# Fitting a minibinder to 5-formyltetrahydrofolate cyclo-ligase

A site that mixes exposed charges with aromatic rings and glycine-rich loops poses an awkward chemical problem. A binder has to cover the nonpolar surface without leaving nearby polar groups stripped of both water and partners. The target here was 5-formyltetrahydrofolate cyclo-ligase from Clostridium, and the binder was a helical protein of 63 residues. Every structure and binding outcome below was predicted by computation, not measured.

Target sequence: MDKNYIRKEILKTRDDIEVVLKKEYDSIIFKRLINSDTYKNANKIFTYISFGSEVDTKEFIKYALSDNKEIYVPKTDKGKREMVAMKINSLDNMGVDKWGILEPKTVKEDKIGEEFDLIIMPGVAFDKFGNRIGYGGGYYDKYISRKNIKCPKIALAYDLQIIDKIQCEEHDIKADGIISNKEFIKM

Starting binder: MKRKPSKKELKEFLEELKELAEKIDLEDPAKRYEKAFKIIDKYTDDPELLQKYPKEMAYFFNR

Co-folded model of the target and the binder:
Amino acid sequence: MDKNYIRKEILKTRDDIEVVLKKEYDSIIFKRLINSDTYKNANKIFTYISFGSEVDTKEFIKYALSDNKEIYVPKTDKGKREMVAMKINSLDNMGVDKWGILEPKTVKEDKIGEEFDLIIMPGVAFDKFGNRIGYGGGYYDKYISRKNIKCPKIALAYDLQIIDKIQCEEHDIKADGIISNKEFIKM
Amino acid sequence: MKRKPSKKELKEFLEELKELAEKIDLEDPAKRYEKAFKIIDKYTDDPELLQKYPKEMAYFFNR
């Protein structure tokens, strides 16, 4: 099945989750994540900041900061079409990128992280083998490959985003696990 | 002062984005990015406006 078709269908389905049900799913996923050994053993965590109908990460970020974790979030380096991971102390006083997604206002060299204990990955669709369909920019694949990242890479997804099989390229970056509203699938 | 679209312009903006989303090839992110920003720049220079339309942005943004 065509990745373009899958992305469009899954995005529509995810957008249609009723708001009370979405909050319930987000709460389940949040609790499953923070109670996992993967989270408990991590100190330096790189995570996306949720936007629109994505699984909420903002409550996770707030919790992890209060739990003395170091939290890094994407900042796009638009001149190079690359991203850096920047340490934050709160979600306050953030800027937005050209798409309206929260990011740090400026690049600060002393806040750039290079090594992490856990990466929380975004995506549109996943399978039980750890393959994923992203939004098409390839920013996470490129970042992870270029930096030779070895830590656990965990996707947060609603169960409706987990499909039977995704055709993958040889060098595509796989998730090491998927936390959903139904279970934690480990690969 | 940031440029803010009128109610009529906002309708046109969202319709142009919908039409582009129906046609886009997600396999060519550079062209997708260029086409989406051409539409956005026509109506606004304020990315905070886009926070109100995450469903529409999800077809175009880089991740």

In the starting model, the binder's first helix lay against target Asn4, Arg7 and Lys8, and its middle helices met the target stretch from Val96 to Gly100. Its C-terminal end reached target Phe51, Glu54 and Tyr135. Each round applied swaps to the binder's running best and was compared with it.

## Round 1: Ile24Thr

Ile24Thr, in helix 1, was predicted to weaken binding. The isoleucine had only grazed target Asn4 and Lys8, and the variant could not be placed reliably. So faint a contact explained little, though threonine's smaller nonpolar surface may have mattered.

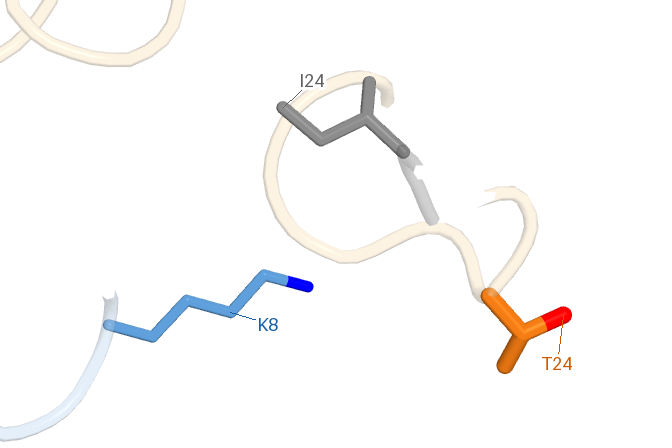
Ile24Thr laid onto the earlier pose near target Lys8, with the old side chain gray, the new one orange and target residues blue. Throughout, dashed lines are the polar contacts of just the one model drawn; the text follows the consensus of the predictions, so the two can differ.

## Round 2: Leu26Ile, Lys35Glu and Met57Pro

This trio underperformed in silico and gave no dependable pose. Binder Leu26 had rested on target Asn4 and Arg7, and Met57 on target Phe51, while Lys35 had no lasting partner. Proline may have disrupted helix 4, but the swaps were not tested separately.

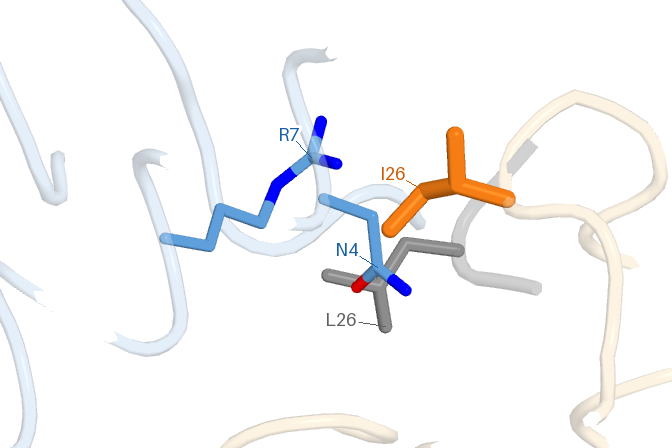
Leu26Ile with target Asn4 and Arg7.

## Round 3: Tyr59Ala and Phe61Val

Tyr59Ala with Phe61Val ranked far worse, leaving the binding mode uncertain. In the binder's tail, Tyr59 had covered target Lys8 and Leu11, and Phe61 had nestled among target Phe51, Trp99, Ile101 and Tyr135. Shrinking both probably removed too much nonpolar surface.

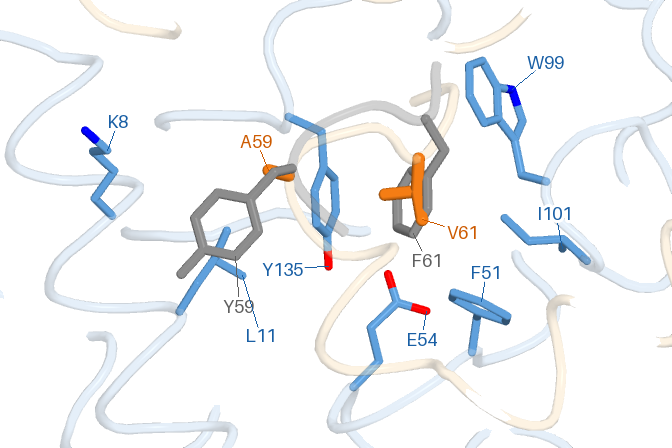
Phe61Val and Tyr59Ala with target Lys8, Leu11, Phe51, Trp99, Ile101 and Tyr135.

## Round 4: Arg63Val

Arg63Val was computed to be strongly unfavorable, and no convincing complex emerged. The binder's terminal arginine had lain against target Tyr48, Pro122 and Tyr135, hydrogen-bonded to the Ile49 backbone and formed a salt bridge with Glu54. Valine has neither that reach nor that charge, so this lone swap suggested that the arginine was an anchor.

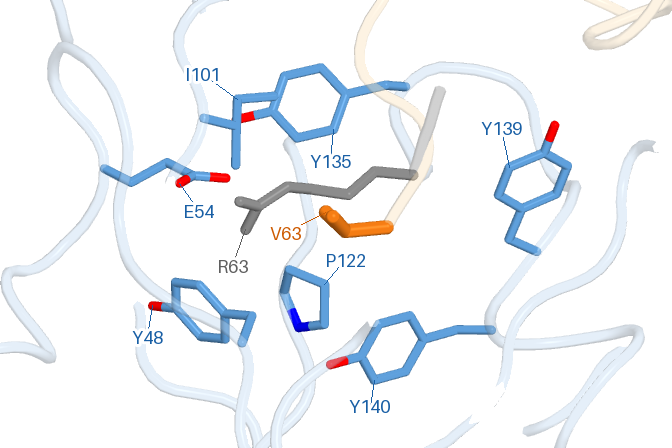
Arg63Val with target Tyr48, Glu54, Pro122 and Tyr135.

## Round 5: Ile24Met and Phe61Ile

Together, these swaps were predicted to strengthen binding and became part of the running best. Binder Met24 settled against target Arg7 and Lys8, whose hydrocarbon stems can suit a long, flexible neighbor. Binder Ile61 retained target Phe51, Ile101 and Tyr135 but let go of Trp99. Binder Asp25 also gained a salt bridge to target Lys8, although some other contacts with that helix faded. Neither swap could be credited alone.

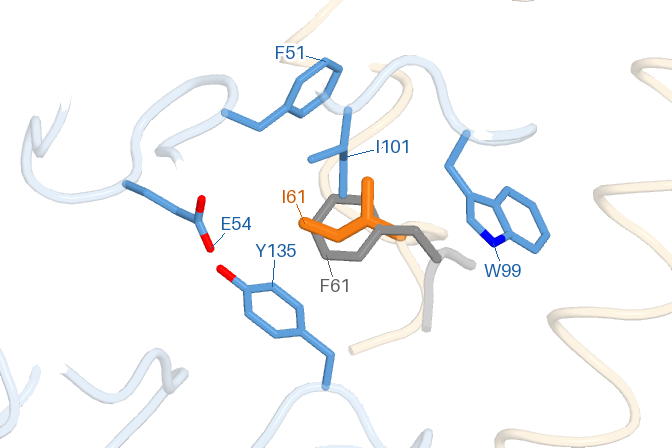
Phe61Ile with target Phe51, Trp99, Ile101 and Tyr135.

## Round 6: Pro29Asp and Asn62Pro

Pro29Asp with Asn62Pro outperformed the running best in silico and replaced it. In helix 2, Asp29 preserved the proline's contact with target Gly136 and added a salt bridge to target Arg7, perhaps offsetting the positive charge of binder Arg32 nearby. In the tail, Pro62 added target Ile101 to the asparagine's contacts with Trp99 and Tyr139, and its ring may have stiffened the loop.

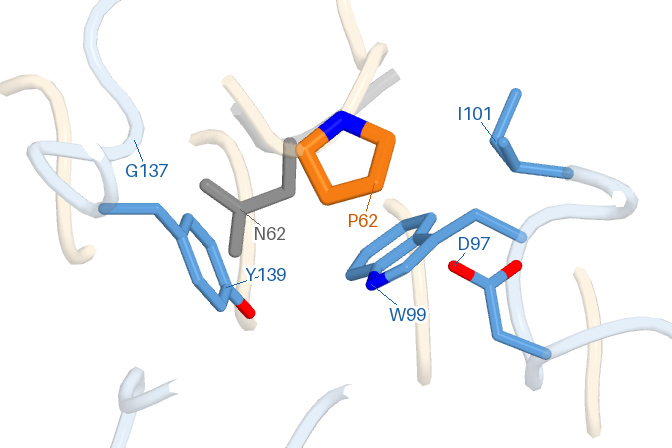
Asn62Pro with target Trp99, Ile101 and Tyr139.

## Round 7: Ala30Asp, Tyr33Phe and Ala58Ser

These swaps ranked better and were all carried forward. Both alanines had been marginal at the interface. Now binder Asp30 formed a salt bridge with target Arg81, and Ser58, in helix 4, hydrogen-bonded to target Asp15. Binder Phe33 lost the tyrosine's hydrogen bond to the target Tyr135 backbone but stayed on Trp99, Gly136 and Gly137. The new polar pairs may have outweighed that loss.

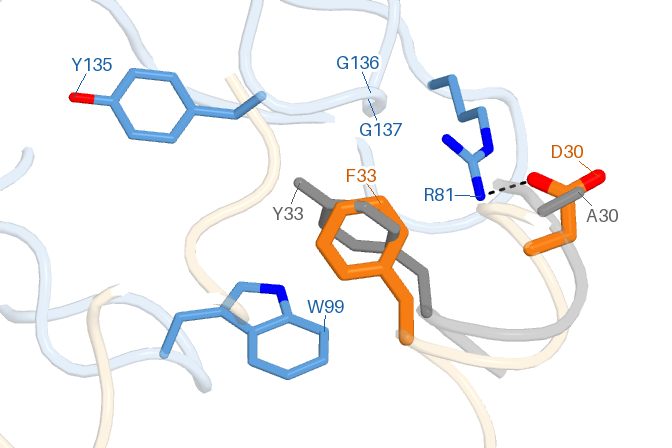
Tyr33Phe and Ala30Asp with target Arg81, Trp99, Tyr135, Gly136 and Gly137.

## Round 8: Asp30Gly and Lys55Ala

The variant carrying Asp30Gly and Lys55Ala was predicted to bind worse. Binder Gly30 gave up the salt bridge to target Arg81, and Ala55, in helix 4, scarcely reached target Asp15, where the lysine had rested. Both swaps removed a charge complementary to the nearby target surface, a plausible cost.

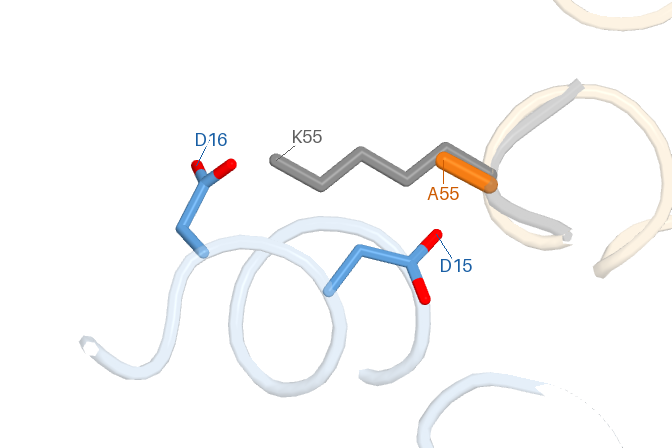
Lys55Ala with target Asp15 and Asp16.

## Round 9: Glu48Gln, Leu50Ile and Lys55Asn

This combination was computed to be unfavorable. In helix 3, Gln48 drew back from target Val96, while Ile50 kept the leucine's contacts with target Trp99 and Gly100. Binder Asn55 still touched target Asp15, but without a positive charge. Elsewhere, binder Asp25 lost its salt bridge and Phe33 left target Trp99, so the penalty may have been spread out.

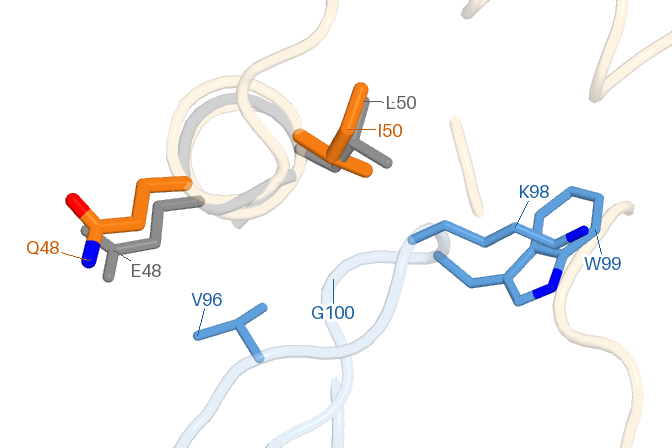
Leu50Ile and Glu48Gln with target Val96, Trp99 and Gly100.

## Round 10: Glu27Leu

Glu27Leu, in the loop after helix 1, was predicted to strengthen binding and joined the running best. Both residues hydrogen-bonded to target Asn4 through their backbone, so the side chain's own contacts offered no explanation. The effect may have been indirect, since binder Met24 regained packing on target Asn4, and Gln51 on target Val96.

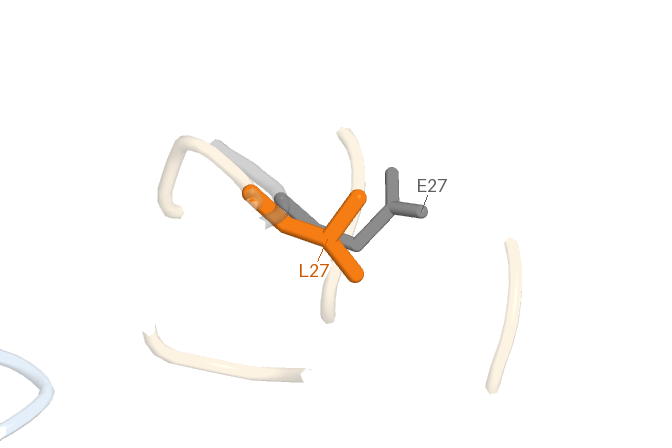
Glu27Leu, with no target residue close enough to draw.

## Round 11: Asp29Pro, Phe33Asn and Pro47Val

These swaps underperformed in silico. Restoring binder Pro29 removed the salt bridge to target Arg7, and Asn33 touched target Trp99 but no longer Gly136 or Gly137. Val47, in helix 3, kept the proline's contacts with target Val96, Asp97 and Lys98, making the helix 2 changes the likelier cause.

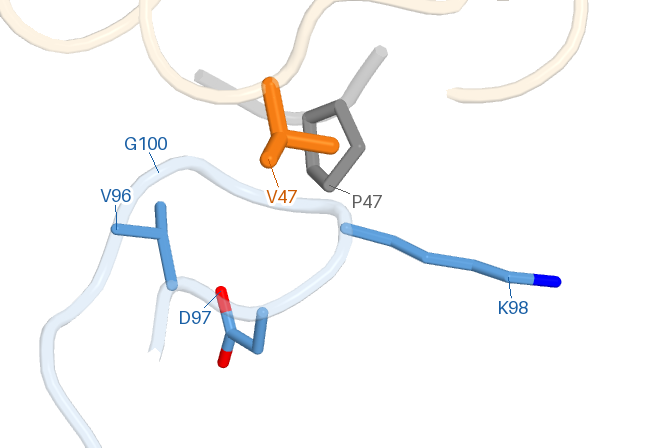
Pro47Val with target Val96, Asp97 and Lys98.

## Round 12: Pro47Asp, Gln51Phe and Arg63His

Predicted binding weakened sharply with this set, and the pose became unreliable. Binder Asp47 put a negative charge where proline had touched target Asp97, and the new phenylalanine could not reproduce Gln51's hydrogen bond to the target Gly100 backbone. Binder His63, shorter than arginine and usually neutral, was a poor partner for target Glu54. That echoed round 4, though any of the swaps might have contributed.

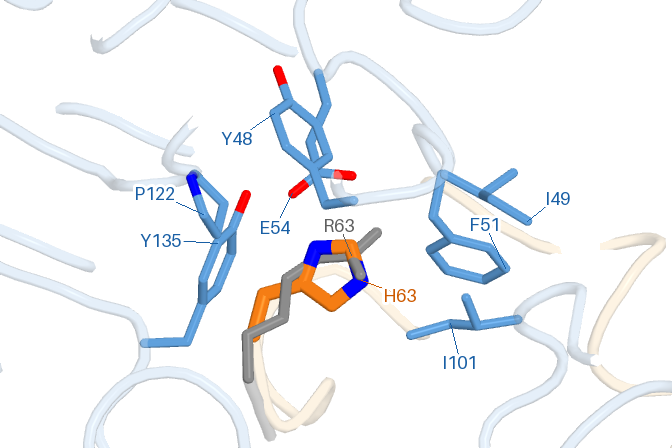
Arg63His with target Tyr48, Ile49, Glu54, Pro122 and Tyr135.

## Round 13: Asp29Glu and Gln51Leu

Asp29Glu with Gln51Leu ranked far worse. Binder Glu29 held the salt bridge to target Arg7 but left Gly136. Binder Leu51 stayed on target Val96 but lost both packing and hydrogen bonding with Gly100, and the bond from binder Ser58 to target Asp15 vanished too. Conserving charge or approximate size was apparently not enough beside these glycines.

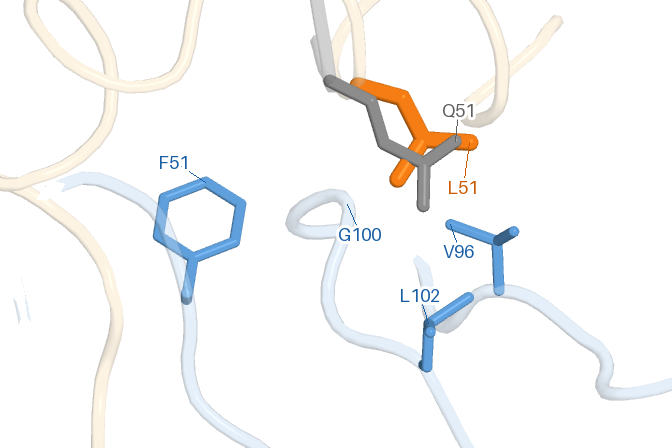
Gln51Leu with target Val96 and Gly100.

## Round 14: Ala21Tyr and Pro54Ile

This pair was predicted to bind much worse, with no trustworthy placement. Ala21, in helix 1, had just brushed target Lys8, while Pro54, in helix 4, had fitted against target Phe51 and Gly52. Either larger replacement may have crowded the interface.

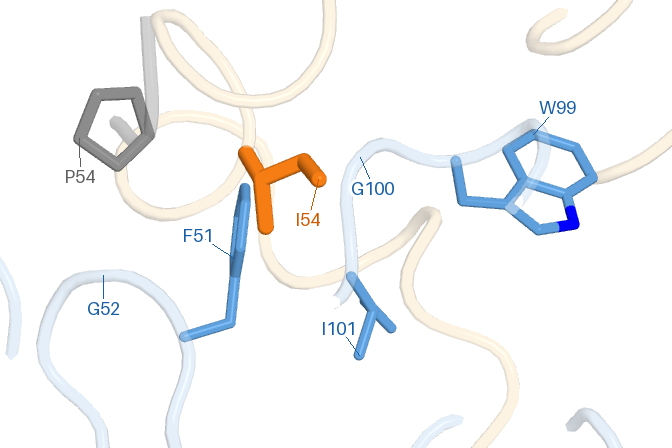
Pro54Ile laid onto the earlier pose beside target Phe51 and Gly52.

## Round 15: Glu22Asn, Arg32Gly and Pro47Ser

These swaps were computed to be highly unfavorable. Binder Asn22 preserved a backbone hydrogen bond to target Lys8, and Ser47 traded packing on target Asp97 for a hydrogen bond to its backbone. Binder Gly32 lost the arginine's hydrogen bonds to target Asn4 and the Tyr135 backbone, and Met24 shed contacts as well. Arg32 may therefore have been useful despite the like charge of target Arg7.

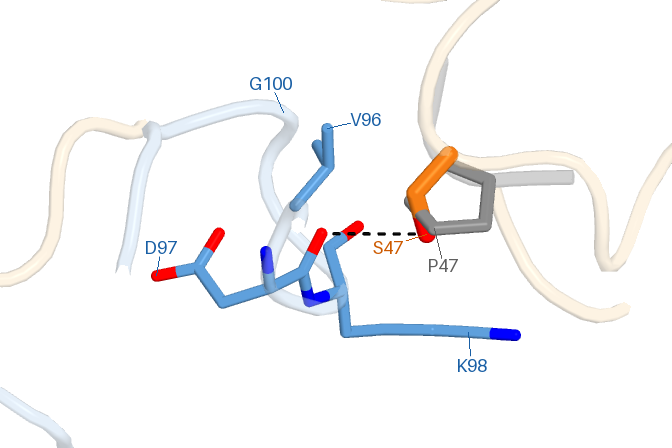
Pro47Ser with target Val96, Asp97 and Lys98.

## Round 16: Phe33Ile, Ser58Leu and Tyr59Trp

This variant underperformed by a wide margin in silico. Binder Leu58 gained contacts with target Phe51, Gly52, Ser53 and Tyr135, and Trp59 extended the tyrosine's reach to target Lys12. However, the serine's hydrogen bond to target Asp15 was gone, and binder Ile33 did not cover target Gly136 and Gly137. The added bulk apparently could not replace a polar pair and a flat ring.

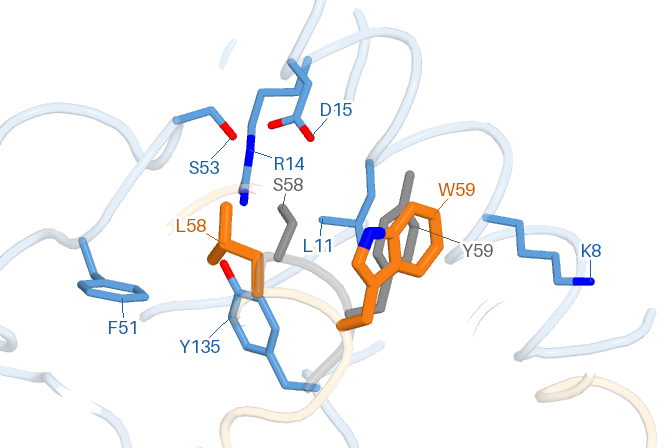
Ser58Leu and Tyr59Trp with target Lys8, Leu11, Asp15, Phe51, Ser53 and Tyr135.

## Round 17: Asp25Glu and Ile61Phe

Asp25Glu with Ile61Phe ranked worse. In helix 1, Glu25 kept the salt bridge to target Lys8 but left Asn4. Binder Phe61 recovered target Trp99, yet the hydrogen bonds from binder Gln51 and Ser58 disappeared. One or both larger side chains may have shifted the fit.

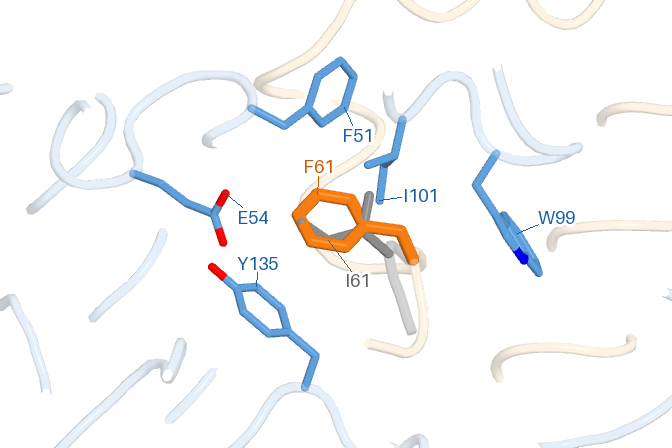
Ile61Phe with target Phe51, Trp99, Ile101 and Tyr135.

## What the predictions favored

The overall best was the design from round 10, which ranked far better than the start and had a confidently predicted interface. It carried Ile24Met, Glu27Leu, Pro29Asp, Ala30Asp, Tyr33Phe, Ala58Ser, Phe61Ile and Asn62Pro.

Final binder: MKRKPSKKELKEFLEELKELAEKMDLLDDDKRFEKAFKIIDKYTDDPELLQKYPKEMSYFIPR

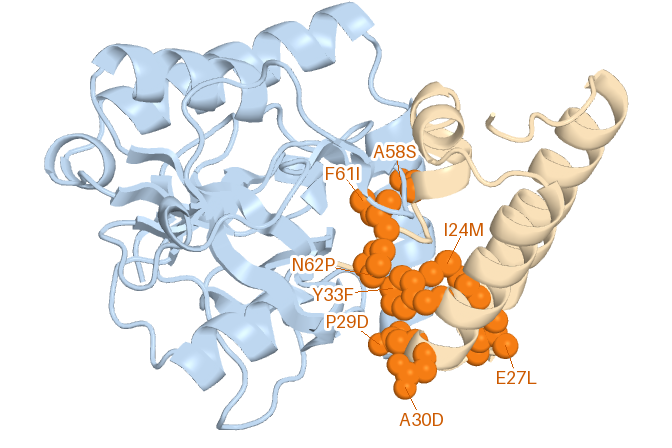
The final complex, with the target pale blue, the binder pale orange and side chains that differ from the start as orange spheres.

The predictions most clearly favored a long, positive side chain at binder position 63, where arginine reached target Glu54. Most other preferences were inferred from combined swaps. Against target Arg7 and Lys8, they favored flexible Met24 and the short acids Asp25 and Asp29, with Leu27 alongside. Asp30 was also retained, although its salt bridge to target Arg81 was not among the final model's contacts.

For packing, the favored binder residues were flat Phe33 over target Trp99, Gly136 and Gly137, Tyr59 on target Leu11, aliphatic Ile61 among the target's aromatic rings, and compact prolines at 54 and 62. For polar pairing, they were Arg32 and Gln51 against exposed target backbone, and Lys55 and Ser58 beside target Asp15.

The predictions argued against replacing Arg63, putting threonine at 24, shrinking 59 and 61 together, or exchanging the hydrogen-bonding side chains at 51 and 58 for nonpolar bulk.